Substitutions in a minibinder against a bacterial RNase H type-1 domain-containing protein

The target was a bacterial RNase H type-1 domain-containing protein.

Target sequence: MIIYTDGGSRGNPGKAALGVVFCNEKGQTIKEYSEYLGDNLTNNEAEYLAVIFALKKFKLLFSKELAKKSELEIRSDSELIVRQLKAEYKILEEKIQKLFLEVWNLKFDFGKIKFKLIKREKNKQADFLVNQALDSQSKSQTLI

Starting binder: QLSIRELLQMLRRLQQMIRQARRNAAANGADDDDDAADADDDDAATAGGKLRQLYYIYRLFLKLYLRRLAEARRRRRRRQ

Predicted starting complex, target first:
Amino acid sequence: MIIYTDGGSRGNPGKAALGVVFCNEKGQTIKEYSEYLGDNLTNNEAEYLAVIFALKKFKLLFSKELAKKSELEIRSDSELIVRQLKAEYKILEEKIQKLFLEVWNLKFDFGKIKFKLIKREKNKQADFLVNQALDSQSKSQTLI
Amino acid sequence: QLSIRELLQMLRRLQQMIRQARRNAAANGADDDDDAADADDDDAATAGGKLRQLYYIYRLFLKLYLRRLAEARRRRRRRQ
Repeated sequence: MIIYTDGGSRGNPGKAALGVVFCNEKGQTIKEYSEYLGDNLTNNEAEYLAVIFALKKFKLLFSKELAKKSELEIRSDSELIVRQLKAEYKILEEKIQKLFLEVWNLKFDFGKIKFKLIKREKNKQADFLVNQALDSQSKSQTLI
Repeated sequence: QLSIRELLQMLRRLQQMIRQARRNAAANGADDDDDAADADDDDAATAGGKLRQLYYIYRLFLKLYLRRLAEARRRRRRRQ
């Protein structure tokens, strides 16, 4: 299964959201998520939270038992988080270290997880979902 | 957030992975990519690089575990 993730904030730090798209190997969309994450978050925090959300949501949709037998490809347009998740870059910020460790803990619930850097123009649907959640926040602020 | 129990489980798993990576490096004299799975871990070219990454991750988990343990001890004291 292929999962597209994107996260962003307006202000960096600021109001943040995630966009996540679940695809089969034929490239067909199975499920989409557009979620507001809160205020006072950086772009990088939102990117990590999108990956965490995707892995947790997979287990809810398909079960923990199926996740253990599954091979996932997580696609992101953030070179920084992809290299950090591959342990190619050291992480100096404690907030990011905690998110990184949460991803590492979740990885053991899956058969294999691969992180792939993609171009921004290949991640347009996830980016749209980020903006959809942020735009909806200005209308539905009272729901939080 | 990760619990003390979850952090301890991760440390044990990482110790096993480190032992296995050391065993594989000793057996082959270099990295053994064919043994692990399809070379989807393209961030480490050598067995030494893989071990360095595992030790780095282990130290991060250990730091967080020790902090959570200290926090739990302070909370127990305040509730007496």

All structures and binding outcomes here came from computational models, and none was measured.

Trial 1. Y56W replaced a tyrosine in the binder's second helix that lay against target K90 and hydrogen bonded to the backbone of I91, both in a loop. The modelled interaction got weaker, so the starting design remained the baseline. Tryptophan touched K90, I91 and F100 but made no hydrogen bond. The tyrosine hydroxyl was probably worth more than the extra ring surface.

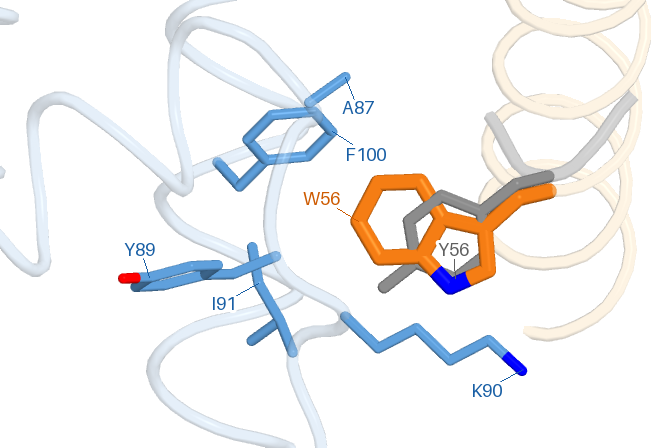
Y56W near target K90, I91 and F100, with the old side chain gray, the new one orange and target residues blue. Throughout, dashed lines are the polar contacts of just the one model drawn; the text goes by what most predictions agree on, which may be fewer bonds.

Trial 2. L7Y changed a leucine in the binder's first helix that had no consistent contact with the target. The variant outperformed the baseline in silico and took its place. The tyrosine only grazed target L101, but elsewhere the backbone of binder Q1 gained a hydrogen bond to E102, and binder L64 came to rest against E94 and Q97. The benefit may therefore have been indirect, with the larger ring adjusting how the helices sat on the target.

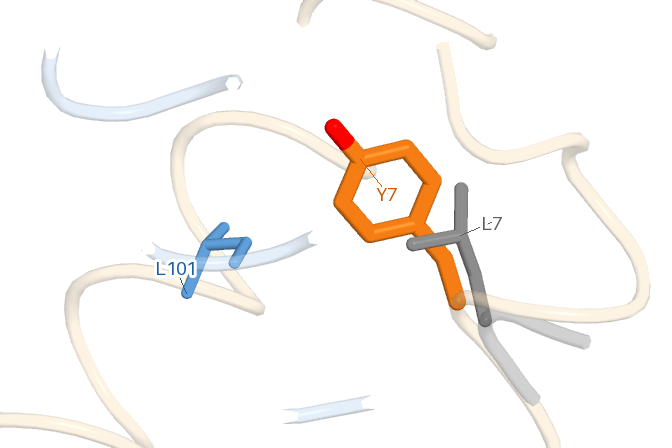
L7Y beside target L101.

Trial 3. D42G removed the side chain of an aspartate in the binder's loop, which touched target K86 and formed a salt bridge with it. The modelled interaction was essentially unchanged, and the substitution was not kept. Glycine had no lasting contact with the target. The salt bridge seemed to contribute little, as is common for charge pairs exposed to water on a flexible loop.

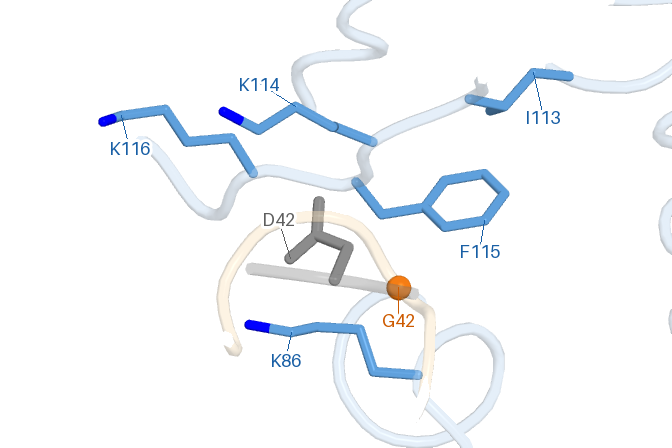
D42G with target K86 and the stretch from I113 to K116.

Trial 4. I57W put a large aromatic residue in the binder's second helix, where isoleucine had nestled against target F100 and W104. This design underperformed the baseline badly in silico and was dropped. The model could no longer place the binder with confidence, so there were no reliable new contacts to inspect. Most likely the indole was too bulky for the space beside the two target rings.

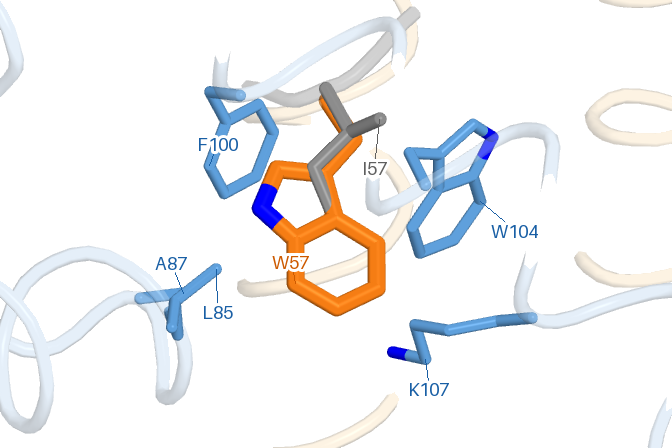
I57W among target A87, F100 and W104.

Trial 5. L60Y changed a leucine about one turn further along the same helix, in contact with target Q97, F100 and L101. The modelled interaction became far weaker, and leucine stayed. Here too, the binder had no dependable predicted position. A plausible explanation is that a long, rigid ring with a polar tip could not fit a largely hydrophobic site that accommodated leucine.

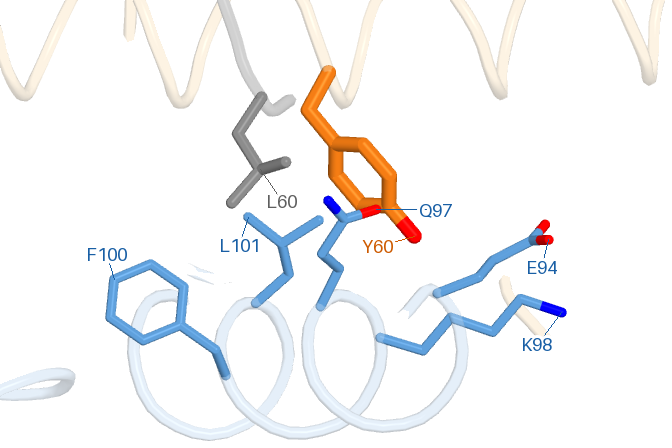
L60Y facing target Q97, F100 and L101.

Trial 6. F61W enlarged a ring on the binder's second helix that rested on target L101 and W104. The variant underperformed in silico and was set aside. Tryptophan kept the contact with L101 but lost W104. The binder's N-terminus also suffered, as Q1 lost its backbone hydrogen bond to E102 and L2 came away from L101 and E102. The bigger ring probably shifted the binder enough to disturb its neighbours.

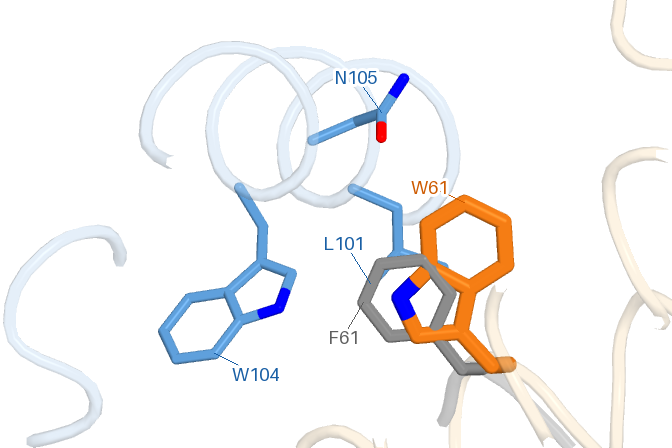
F61W beside target L101, W104 and N105.

Trial 7. D42W returned to the binder's loop aspartate that paired with target K86. In silico it performed about as well as the baseline, which was retained. Tryptophan found no stable partner on the target. With both the smallest and the largest side chain tolerated, position 42 appeared to matter little to the interface.

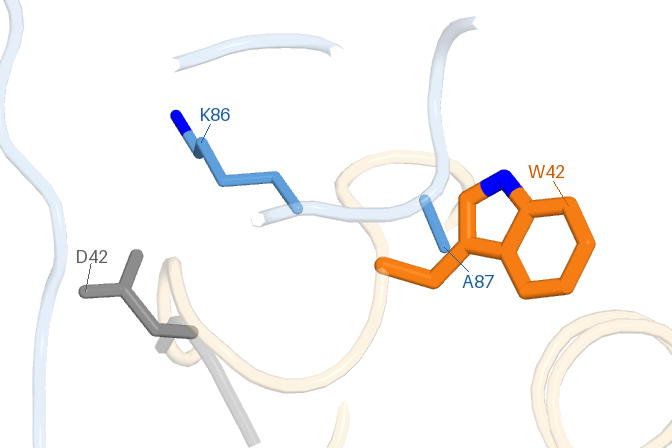
D42W near target K86 and A87, with the old binder overlaid on the new pose.

Trial 8. M17W replaced a methionine in the binder's first helix that leaned on target F108. The result was a weaker modelled interaction, so methionine was kept. Tryptophan touched both W104 and F108, so the contacts alone did not explain the loss. Perhaps a flexible chain fitted against this aromatic surface more comfortably than a rigid indole.

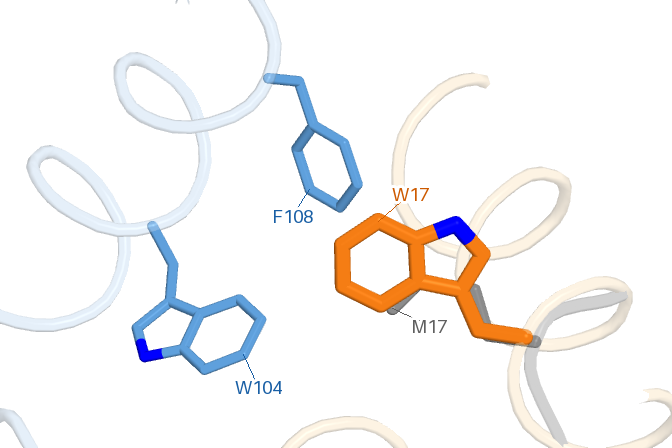
M17W next to target W104 and F108.

Trial 9. M10Q put an amide in place of a methionine on the binder's first helix that lay across target W104, N105 and F108. The modelled interaction got stronger, and L7Y+M10Q became the baseline. Glutamine still packed against N105 and F108 while hydrogen bonding to W104 and N105, and binder Q53 picked up a hydrogen bond to the backbone of target A87. Glutamine is close to methionine in size, so it probably filled the same space while satisfying polar groups that methionine had merely covered.

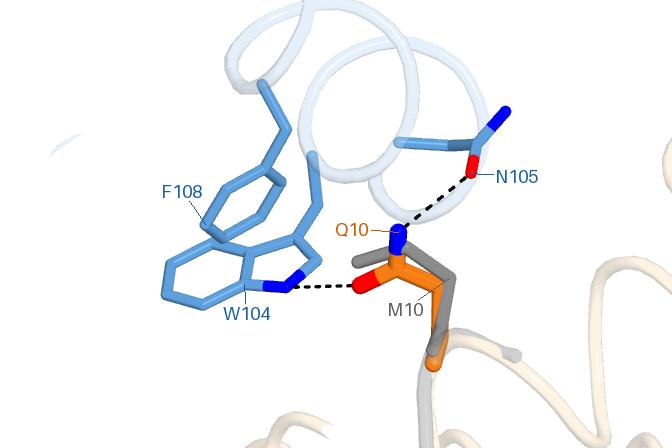
M10Q with target W104, N105 and F108.

Trial 10. I57V trimmed one carbon from the binder isoleucine that sat against target F100 and W104. The modelled interaction held about steady, and the substitution was not adopted. Valine preserved both contacts. Taken with I57W, this suggested that the site accepted a slightly smaller branched side chain but had no room for a much larger one.

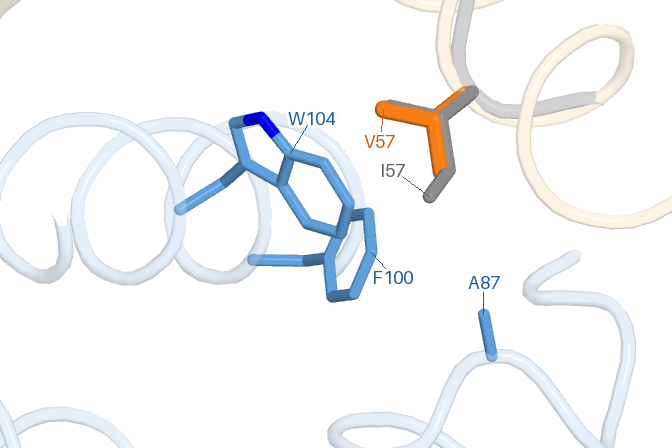
I57V near target A87, F100 and W104.

Trial 11. Q53R changed a glutamine in the binder's second helix that touched target A87 and hydrogen bonded to its backbone. The variant ran level with the baseline in silico and was not carried forward. Arginine reproduced both interactions, and binder E6 gained a hydrogen bond to target N105 without evident benefit. Either long polar side chain seemed able to serve this part of the target loop.

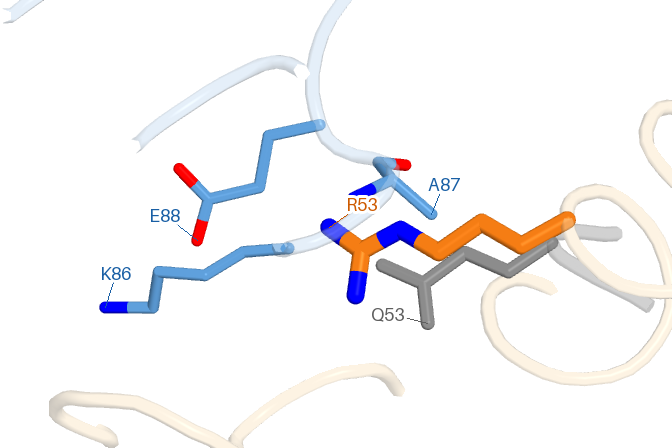
Q53R beside target K86, A87 and E88.

Trial 12. D38N neutralized an aspartate in the binder's loop that had no regular contact with the target. There was no appreciable change in the modelled interaction, and the baseline stood. Asparagine made no regular contact either, so the charge was probably too remote to matter.

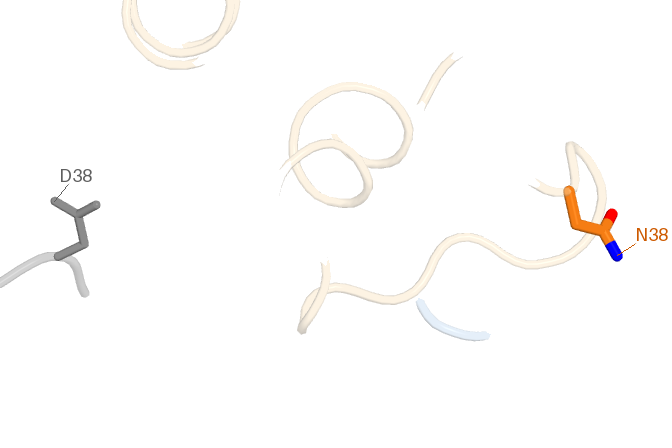
D38N with the old binder overlaid on the new pose and no target residue near enough to draw.

Trial 13. Q10R replaced the binder glutamine that hydrogen bonded to target W104 and N105 and packed against N105 and F108. It underperformed by a wide margin in silico, so glutamine remained. Arginine kept the packing and the bond to N105 but lost the bond to W104. Binder L14 and Y56 gained contacts with target F108 and F100 respectively, while binder Q1 lost its bond to E102 and L2 slipped off L101 and E102. The longer, charged side chain probably nudged the binder out of position at a site sized for glutamine or methionine.

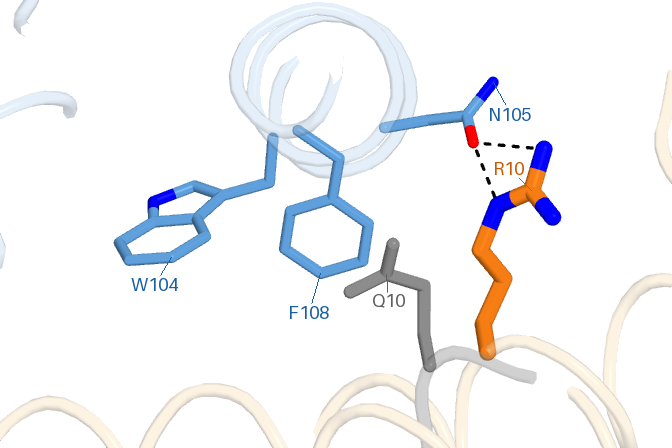
Q10R with target W104, N105 and F108.

Trial 14. L64H changed a leucine in the binder's second helix that touched target E94, Q97, K98 and L101. This design outperformed the baseline in silico, and L7Y+M10Q+L64H replaced it. Histidine stayed against Q97, K98 and L101 and added a hydrogen bond to Q97, although both it and binder R67 ceased to pack on E94. This patch is mostly polar, so a ring that could both pack and hydrogen bond likely suited it better than leucine.

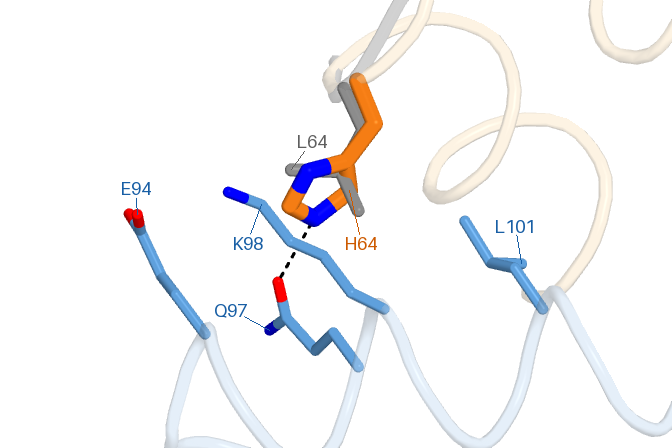
L64H among target E94, Q97, K98 and L101.

Trial 15. D38N was tried again, now on the baseline carrying H64, where the binder's loop aspartate still had no settled target contact. The modelled interaction was neither clearly stronger nor clearly weaker, and aspartate stayed. Asparagine again found no partner, consistent with a position outside the interface.

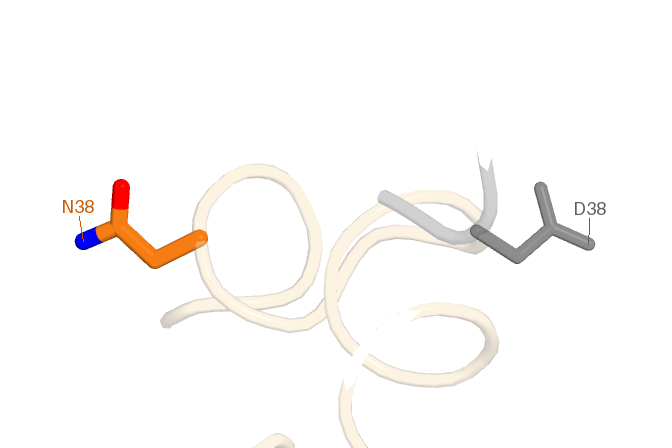
D38N in the H64 background, with the old binder overlaid on the new pose and no target residue within drawing range.

Trial 16. Q53R was also repeated on this baseline, where the binder glutamine still touched target A87 and bonded to its backbone. The two designs performed about equally in silico, so the baseline was unchanged. This time arginine touched A87 without forming the hydrogen bond, which suggested that the bond was dispensable.

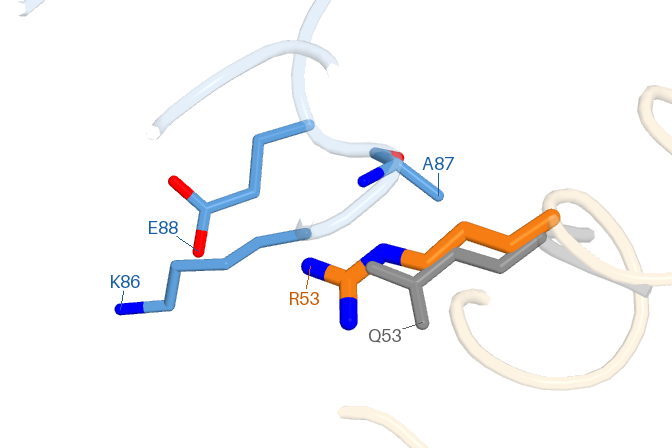
Q53R in the H64 background, near target K86, A87 and E88.

Trial 17. D40L put a hydrophobic side chain in place of another binder loop aspartate with no persistent target contact. The modelled interaction stayed much the same, and the substitution was left out. Leucine did not engage the target either, presumably because the loop did not hold it against a suitable surface.

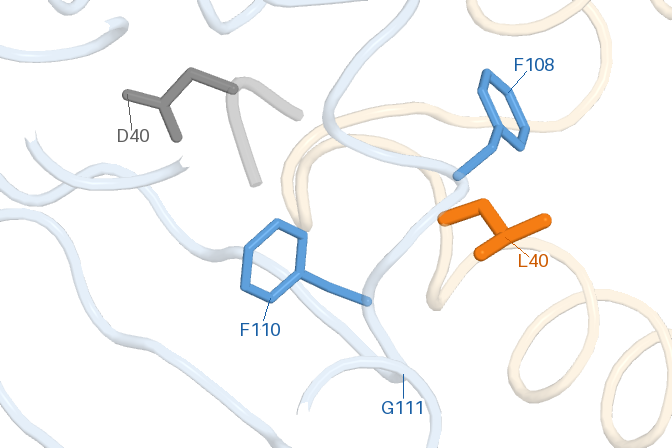
D40L with target F108, F110 and G111, the old binder overlaid on the new pose.

The best design overall was L7Y+M10Q+L64H. It far outperformed the starting binder in silico, and its interface was predicted with confidence.

Final binder: QLSIREYLQQLRRLQQMIRQARRNAAANGADDDDDAADADDDDAATAGGKLRQLYYIYRLFLKHYLRRLAEARRRRRRRQ

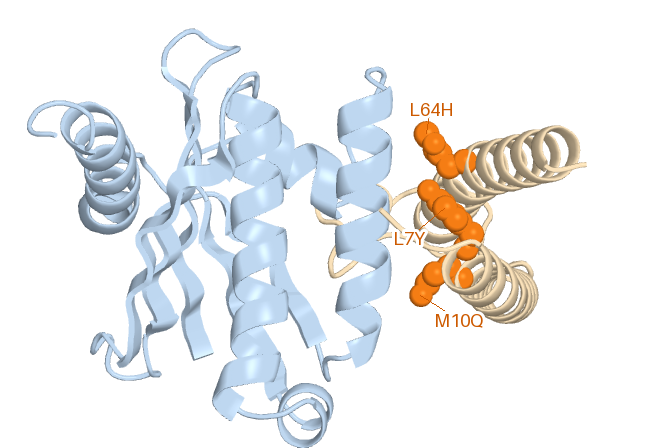
The final complex, with the target pale blue, the binder pale orange and the side chains that differ from the start shown as orange spheres.

Against this target, the predictions favored a closely fitting hydrophobic core on the helical face formed by F100, L101, W104 and F108. In the binder, that meant isoleucine or valine at 57, leucine at 60, phenylalanine at 61 and methionine at 17. Binder L2, R13 and L14 also packed on this face, but were never varied. Tyrosine was favored at 7, apparently through an indirect effect.

Around that core, the predictions favored uncharged side chains that both packed and hydrogen bonded: glutamine at binder position 10 for target W104 and N105, histidine at 64 for Q97, and tyrosine at 56 for the I91 backbone. Binder K63 and R67 formed salt bridges with target E94, though their value was untested. Position 53 accepted glutamine or arginine, and changes at loop positions 38, 40 and 42 made little difference. The things to avoid, by these predictions, were arginine at 10 and larger aromatic side chains at 17, 56, 57, 60 and 61, above all at 57 and 60.